User: What is the target, and where does the binder sit on it?

Advisor: It is DhaL, a subunit of dihydroxyacetone kinase from Salibacterium aidingense. The binder, a nanobody, is modelled against a largely helical surface and its neighbouring loops. All structures and outcomes here are computed, not measured.

User: Here are the sequences, numbered sequentially rather than by an antibody scheme.

Target: MNSLNIDDFKNIFSEISTLMNDNKNYLCELDGVLGDGDIGVTMASGFSFVKKELQEKQSLGDFGQFFRTCGSVMSEKAPSTMGTLLGSGFIKASKSLKGKESLDQSDLVELFNQINDGIQSRGKAEIGDKTILDALTPAVKALEKEKNASIETMILEAYKAAEVGMKQTIEMQSNKGRGARYQENSKGKQDPGATVAKLIFEGFRIYINQHKAI

Starting binder: QVQLQESGGGLVQAGDSLRLSCAASGRTSSILLMGWFRQAPGKEREFVAASYYYNLIRDSVKGRFTISRNNAKNTVYLQMNSLKPEDTAVYYCVAYANLGGSLSSGDDIETYWGQGTQVTVSS

Backbone model:
Amino acid sequence: MNSLNIDDFKNIFSEISTLMNDNKNYLCELDGVLGDGDIGVTMASGFSFVKKELQEKQSLGDFGQFFRTCGSVMSEKAPSTMGTLLGSGFIKASKSLKGKESLDQSDLVELFNQINDGIQSRGKAEIGDKTILDALTPAVKALEKEKNASIETMILEAYKAAEVGMKQTIEMQSNKGRGARYQENSKGKQDPGATVAKLIFEGFRIYINQHKAI
Amino acid sequence: QVQLQESGGGLVQAGDSLRLSCAASGRTSSILLMGWFRQAPGKEREFVAASYYYNLIRDSVKGRFTISRNNAKNTVYLQMNSLKPEDTAVYYCVAYANLGGSLSSGDDIETYWGQGTQVTVSS
Repeated sequence: MNSLNIDDFKNIFSEISTLMNDNKNYLCELDGVLGDGDIGVTMASGFSFVKKELQEKQSLGDFGQFFRTCGSVMSEKAPSTMGTLLGSGFIKASKSLKGKESLDQSDLVELFNQINDGIQSRGKAEIGDKTILDALTPAVKALEKEKNASIETMILEAYKAAEVGMKQTIEMQSNKGRGARYQENSKGKQDPGATVAKLIFEGFRIYINQHKAI
Repeated sequence: QVQLQESGGGLVQAGDSLRLSCAASGRTSSILLMGWFRQAPGKEREFVAASYYYNLIRDSVKGRFTISRNNAKNTVYLQMNSLKPEDTAVYYCVAYANLGGSLSSGDDIETYWGQGTQVTVSS
């Protein structure tokens, strides 16, 4: 497959919502070491409302409107640090995808570059700080490396990179946000934000595996 | 099922260079990422650099440290230039490998550690 349309993305976000709900308690357990223990609740709620809004709107027009909806709903329905970061990422992506009704390989790289940049600008983290970027940035670099391959290959490699990046966070200390106060307590657990990023790419992977034979 | 052997550590003076090597053996075709963490006295282990089909490096050592990899030899290298006393640590090689299945399951990545090599930088 060489492009994904709005309906593909609605189904991808449905898979992401399912994954966030299925992993709700696990995410809260990871988050409970450093924070309020609520990231699983806010991600499950935020992505459930995003899924609902995307499915109820009969005409999103283009991917600018699609991601503006994602960002606005996430910010409103997941009013947490992670929800704000993801909301900022989706809003930044919405601006670069205005007028596009399908996304090719180059557009997918742009999408995730803009999400990464929006999160980085808001959060001010770097690789090794034990954050969502430790999975997202490797995934973006994998997409860039594979941009001349099929979308199936690009997403597989991004998913693998996100998973490896998430696993790396197990041995990191938190240097940003709440986790910075409790560095010793974060040791030996993977970062909940990096886990959220991996689940996002897992949703893409699941959808594309179900449809690659078409 | 993957074994990692570091080499190249030692005692050096500030401003010197060292090159660490880590050779993988065993089921090396399953290795995805190889990299380096370090643990200074009294501190927790911290990320330094990683090499996959892309390279990542901690910003605090960017410009002084460079990571490279020879896939034919299953070896990763950390070139450390302009060493400072604060670089004193045990440096651990790490590898992430998929030995058991499809990555679509999400739980198939295994982590392997070397025994570490001491780097001591005197002022």

The binder's Ile109, in CDR3, rests against target Glu163 and Lys167. Does I109A gain or lose affinity?

Advisor: It is predicted to lose affinity. Alanine makes no lasting contact, probably because it is too short to reach the hydrocarbon stems of those side chains. The starting design remains the baseline, the best so far.

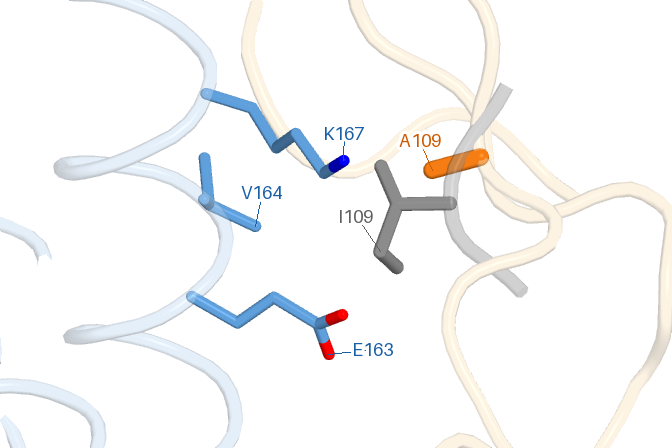
I109A beside target Glu163, Val164 and Lys167, with the old side chain gray, the new one orange and target residues blue. These views use one predicted model apiece and draw its polar contacts as dashes; the discussion ignores those that don't recur across predictions.

User: The binder's Asp59, in CDR2, lies against target Glu126, another negative charge. What would you expect from D59L?

Advisor: Expect roughly unchanged binding, so the baseline stays. Leucine removes the like charge but loses the contact, and binder Tyr54 and Leu56 also shed some packing. These effects may cancel.

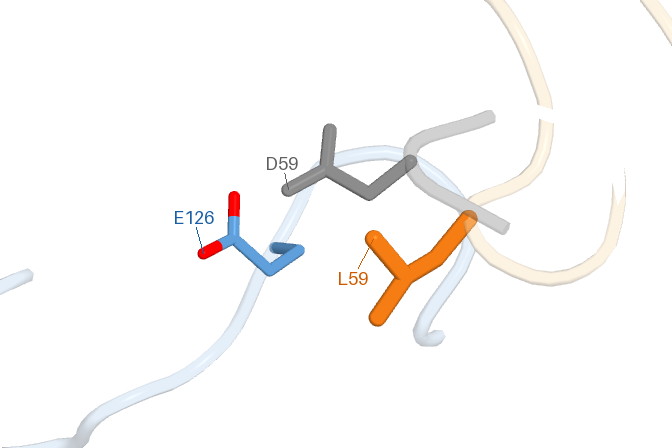
D59L beside target Glu126.

User: The binder's Tyr52, in CDR2, grazes target Glu157, Lys160 and Ala161. Would Y52R bind less well than the baseline?

Advisor: Yes, it is predicted to bind far less well, and is dropped. The variant cannot be placed on the target with confidence, so contacts offer no explanation. A positive charge near Lys160 may be unwelcome.

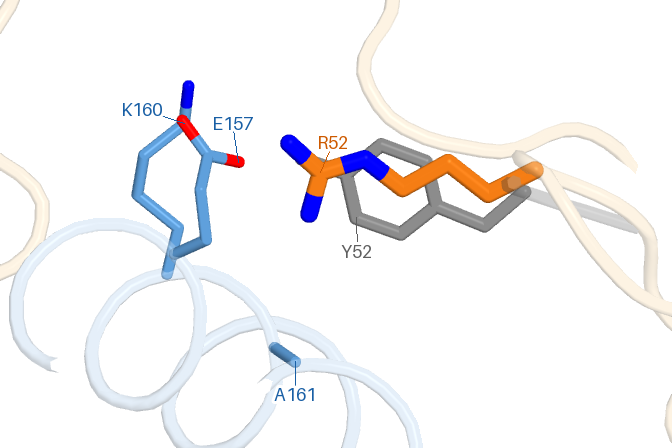
Y52R laid onto the earlier design's pose, beside target Glu157, Lys160 and Ala161.

User: Next door, binder Tyr53 leans on target Ala142 and Lys145, with a backbone hydrogen bond to the lysine. Is Y53N expected to keep, gain or lose binding?

Advisor: It is predicted to gain binding, and becomes the baseline. Asparagine only brushes target Lys145 and Glu157, so added contact is not the reason. Perhaps the bulky ring keeps the loop from settling.

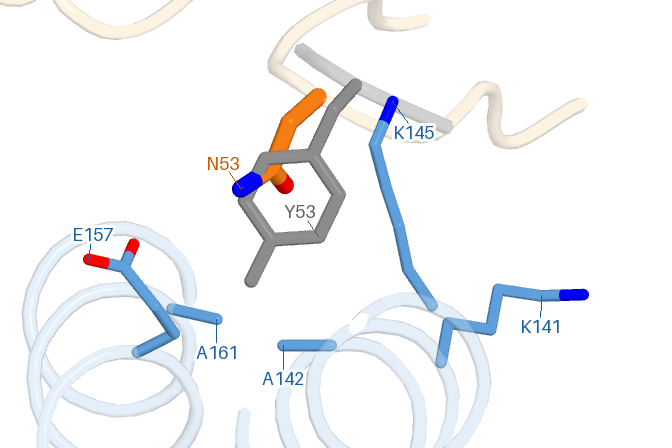
Y53N among target Ala142, Lys145 and Glu157.

User: The binder's Thr111, in CDR3, has no lasting contact with the target. With T111D, does the binder hold on any differently?

Advisor: Yes, its predicted hold is much weaker, and the baseline stands. The aspartate sits close to target Glu171, so repulsion is the likely cause. Binder Arg45 gains a salt bridge to that glutamate, which apparently cannot compensate.

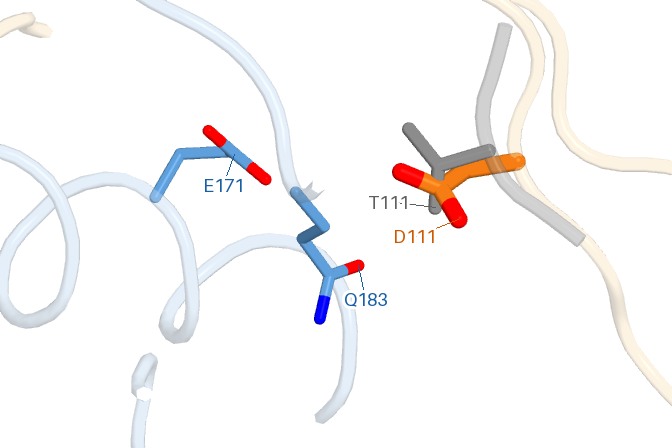
T111D near target Glu171 and Gln183.

User: The binder's Asn55, in CDR2, just skims target Lys141. What happens to binding with N55E?

Advisor: Predicted binding improves, and the baseline is now Y53N/N55E. The glutamate makes no steady contact, so the benefit may come from a shift of the loop. Binder Tyr52 now lies against target Lys160 and Val164, and binder Asn53 hydrogen-bonds to the backbone of target Glu157, although binder Tyr96 and Ile109 slip off Val164.

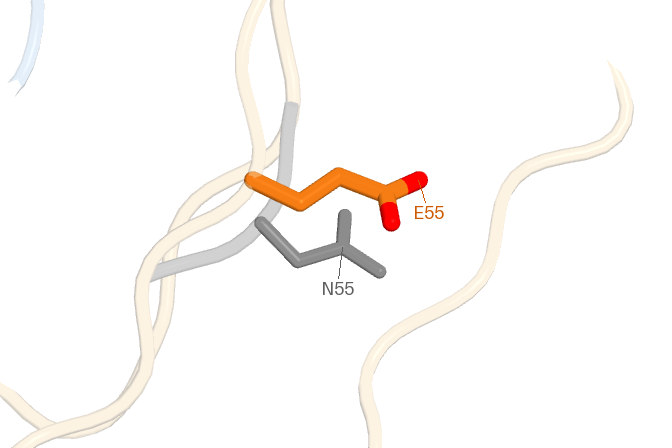
N55E, with no target residue close enough to be drawn.

User: The binder's Tyr54, in CDR2, nestles against target Pro138, Lys141 and Ala161. Does Y54F gain or lose affinity?

Advisor: Neither; predicted affinity is conserved, and the baseline keeps tyrosine. Phenylalanine retains those partners and adds target Ala142, suggesting that the hydroxyl is dispensable. Elsewhere, binder Ile109 gains packing while Asn53 loses its bond to the target backbone.

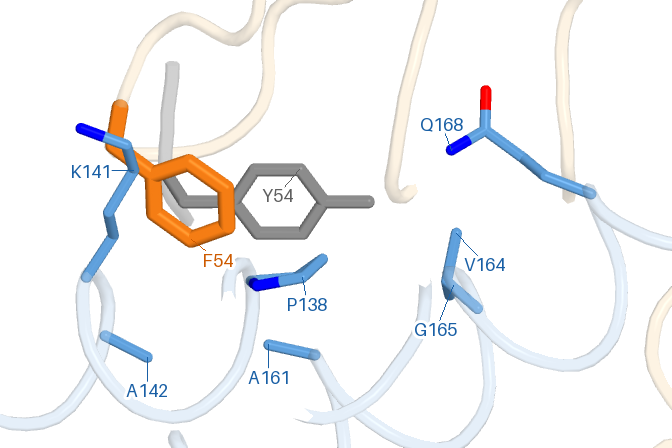
Y54F among target Pro138, Lys141, Ala142 and Ala161.

User: The binder's Arg58, in CDR2, forms salt bridges with target Glu126 and Asp129 and a hydrogen bond to the backbone of Ile127. What would you expect from R58K?

Advisor: Expect much the same binding, with no change of baseline. Lysine keeps only a slight touch on target Ile127. The contacts do not explain this tolerance, though the retained positive charge may still suit the acidic loop.

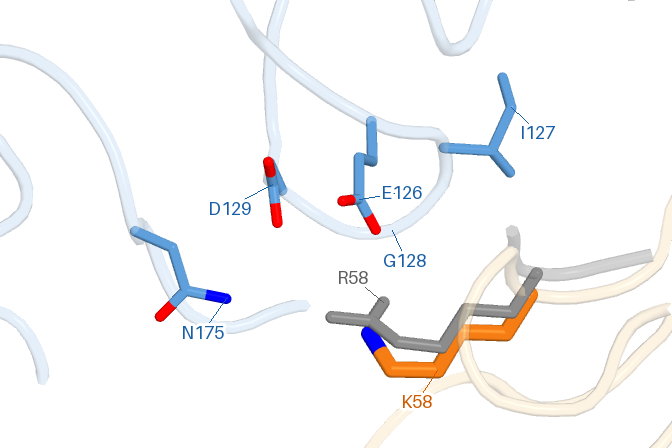
R58K beside target Glu126, Ile127 and Asp129.

User: The binder's Tyr96, in CDR3, lies against target Lys167 and Gln168. Would Y96V bind less well?

Advisor: Yes, less well in the prediction, so tyrosine stays. Valine scarcely reaches Gln168 and loses Lys167, suggesting that it is too short. New packing of binder Thr111 on target Glu171 does not make up the loss.

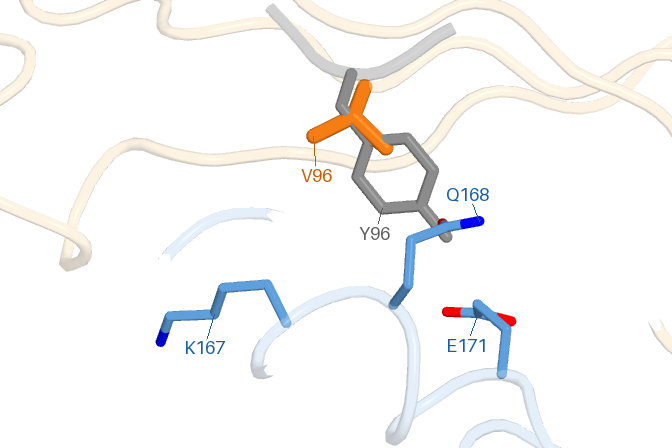
Y96V near target Lys167, Gln168 and Glu171.

User: The binder's Asn53 now hydrogen-bonds to target Glu157, including its backbone. Is the reversion N53Y expected to keep, gain or lose binding?

Advisor: It is expected to lose a great deal, so asparagine stays. Tyrosine returns to target Ala142 and Lys145, the Glu157 bonds vanish, and binder Tyr52 leaves target Lys160 and Val164. The small polar side chain seems to let this loop seat better.

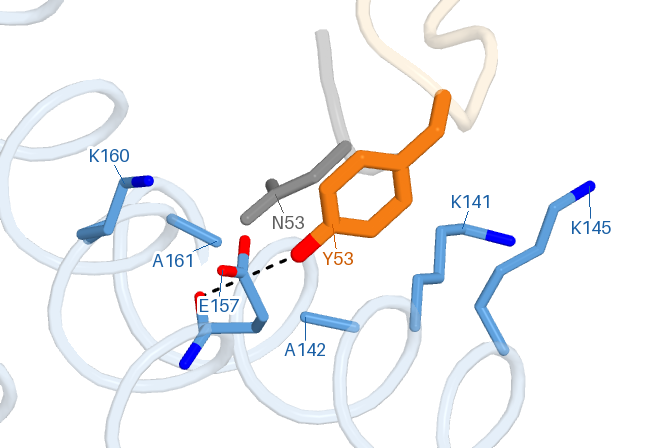
N53Y among target Ala142, Lys145, Glu157 and Lys160.

User: The binder's Leu103, in CDR3, touches target Lys160. With L103F, does the binder hold on any differently?

Advisor: Yes, it is modelled to hold on better, and L103F joins the baseline. The ring spreads across target Tyr159, Lys160, Glu163 and Val164, and binder Phe47 gains contact with target Gln168. Covering more of the helix may help.

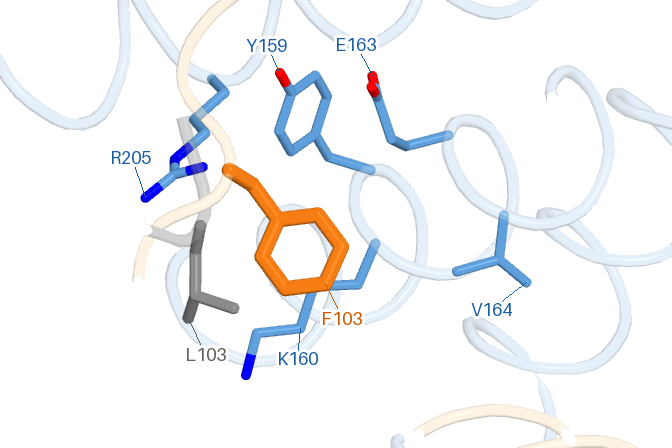
L103F against target Tyr159, Lys160, Glu163 and Val164.

User: Binder Tyr96 still rests on target Lys167 and Gln168. What happens with Y96M?

Advisor: Predicted binding improves, and Y96M is carried forward. Methionine keeps both partners and adds target Val164, although binder Arg58 loses its bond to the backbone of target Ile127. A long, flexible, nonpolar chain probably fits here better than a rigid ring or a short valine.

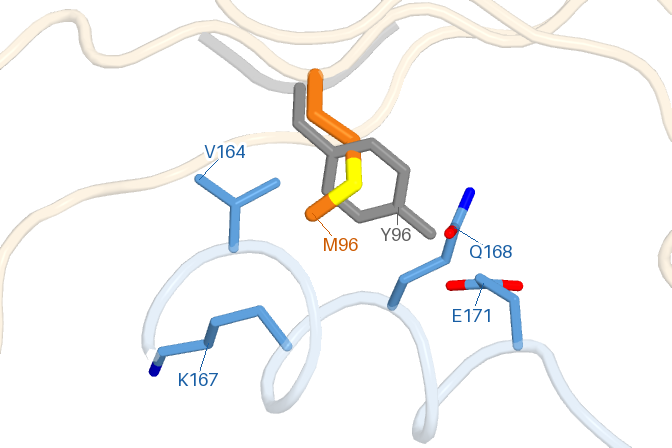
Y96M beside target Val164, Lys167 and Gln168.

User: Binder Phe103 covers target Tyr159, Lys160, Glu163 and Val164, and now has a backbone hydrogen bond to Arg205. Does reverting with F103L gain or lose affinity?

Advisor: Neither; computed affinity is about the same, and the baseline keeps phenylalanine. Leucine makes no steady contact, so the contacts do not explain the result. The ring's earlier advantage may depend on the rest of the binder, which now includes Met96.

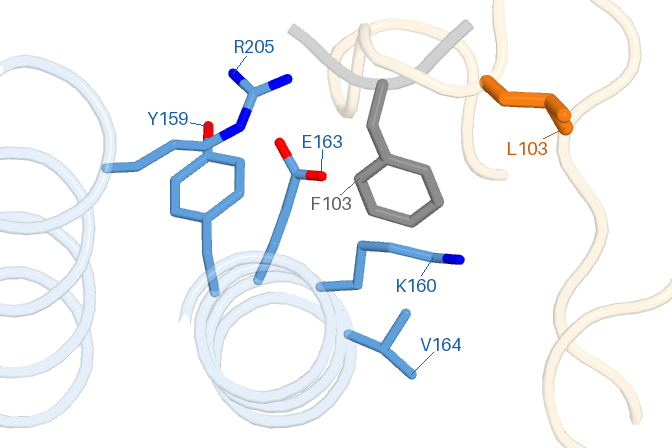
F103L near target Tyr159, Lys160, Glu163, Val164 and Arg205.

User: Binder Asp59 still sits against the like charge of target Glu126. What would you expect from D59H?

Advisor: Expect roughly unchanged binding, leaving the baseline as it is. Histidine keeps the contact without the negative charge. Together with the leucine result, this suggests that the repulsion costs little.

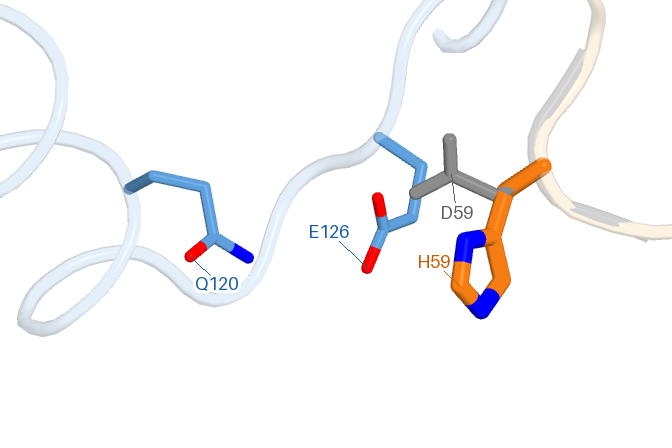
D59H near target Gln120 and Glu126.

User: Binder Asn53 still hydrogen-bonds to target Glu157 and its backbone. With Met96 and Phe103 in place, would N53Y bind less well?

Advisor: Yes, far less well in the prediction, and asparagine is retained. Tyrosine touches target Lys141, Ala142, Lys145, Glu157 and Ala161, and even hydrogen-bonds to Glu157. But the bond to that residue's backbone is gone, binder Leu33 and Phe37 leave target Gln168, and binder Phe47 leaves target Ile127. The ring may gain local contact at the expense of the overall fit.

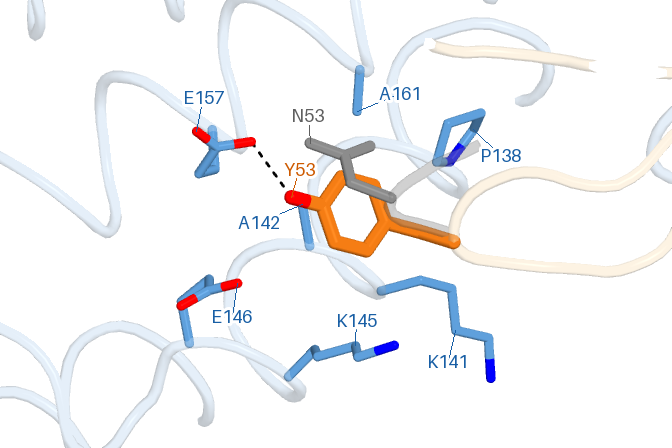
N53Y among target Lys141, Ala142, Lys145, Glu157 and Ala161.

User: The binder's Ser105, in CDR3, lightly touches target Tyr159. Is S105D expected to keep, gain or lose binding?

Advisor: It is predicted to keep it, and the baseline is unchanged. Aspartate only grazes target Glu163, probably too peripheral a contact for its charge to matter.

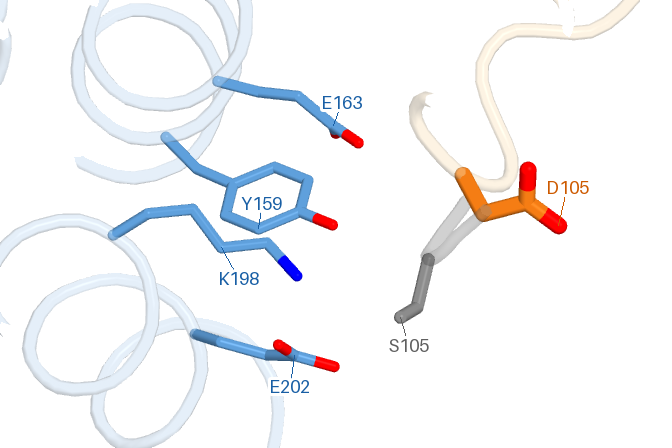
S105D near target Tyr159 and Glu163.

User: Which design is best overall?

Advisor: Y53N/N55E/Y96M/L103F, which has a confidently modelled interface and is predicted to bind far better than the start.

Its sequence is: QVQLQESGGGLVQAGDSLRLSCAASGRTSSILLMGWFRQAPGKEREFVAASYNYELIRDSVKGRFTISRNNAKNTVYLQMNSLKPEDTAVYYCVAMANLGGSFSSGDDIETYWGQGTQVTVSS

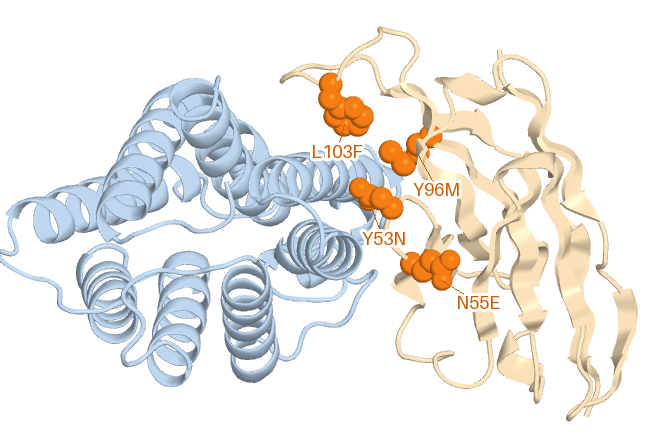
The whole final complex, with the target pale blue, the binder pale orange and the side chains that differ from the start as orange spheres.

User: What does this target want from a binder?

Advisor: The predictions favor nonpolar cover along the target helix from Tyr159 to Gln168, especially around Val164. Binder Leu32, Leu33, Tyr52, Met96 and Phe103 supply it. Position 96 needs reach, with methionine the best tried, and isoleucine is preferred to alanine at 109. Phenylalanine at 103 helps in one setting but ties with leucine in another.

In the binder's CDR2, they favor a small polar asparagine at 53, able to hydrogen-bond to target Glu157, and glutamate at 55, apparently for an indirect effect. Either tyrosine or phenylalanine serves at 54, against target Pro138 and Lys141.

The binder's framework also contributes in the model, though it is untested by substitution. Its Phe37, Phe47 and Trp113 together cover target Ile127, Gln168, Glu171 and Met172, while its Glu44 and Arg45 form salt bridges with target Lys187 and Glu171, respectively.

Binder positions 58, 59 and 105 tolerate the substitutions tried. The predictions argue against short side chains at 96 and 109, and most strongly against arginine at 52, tyrosine at 53 and a negative charge at 111, beside target Glu171.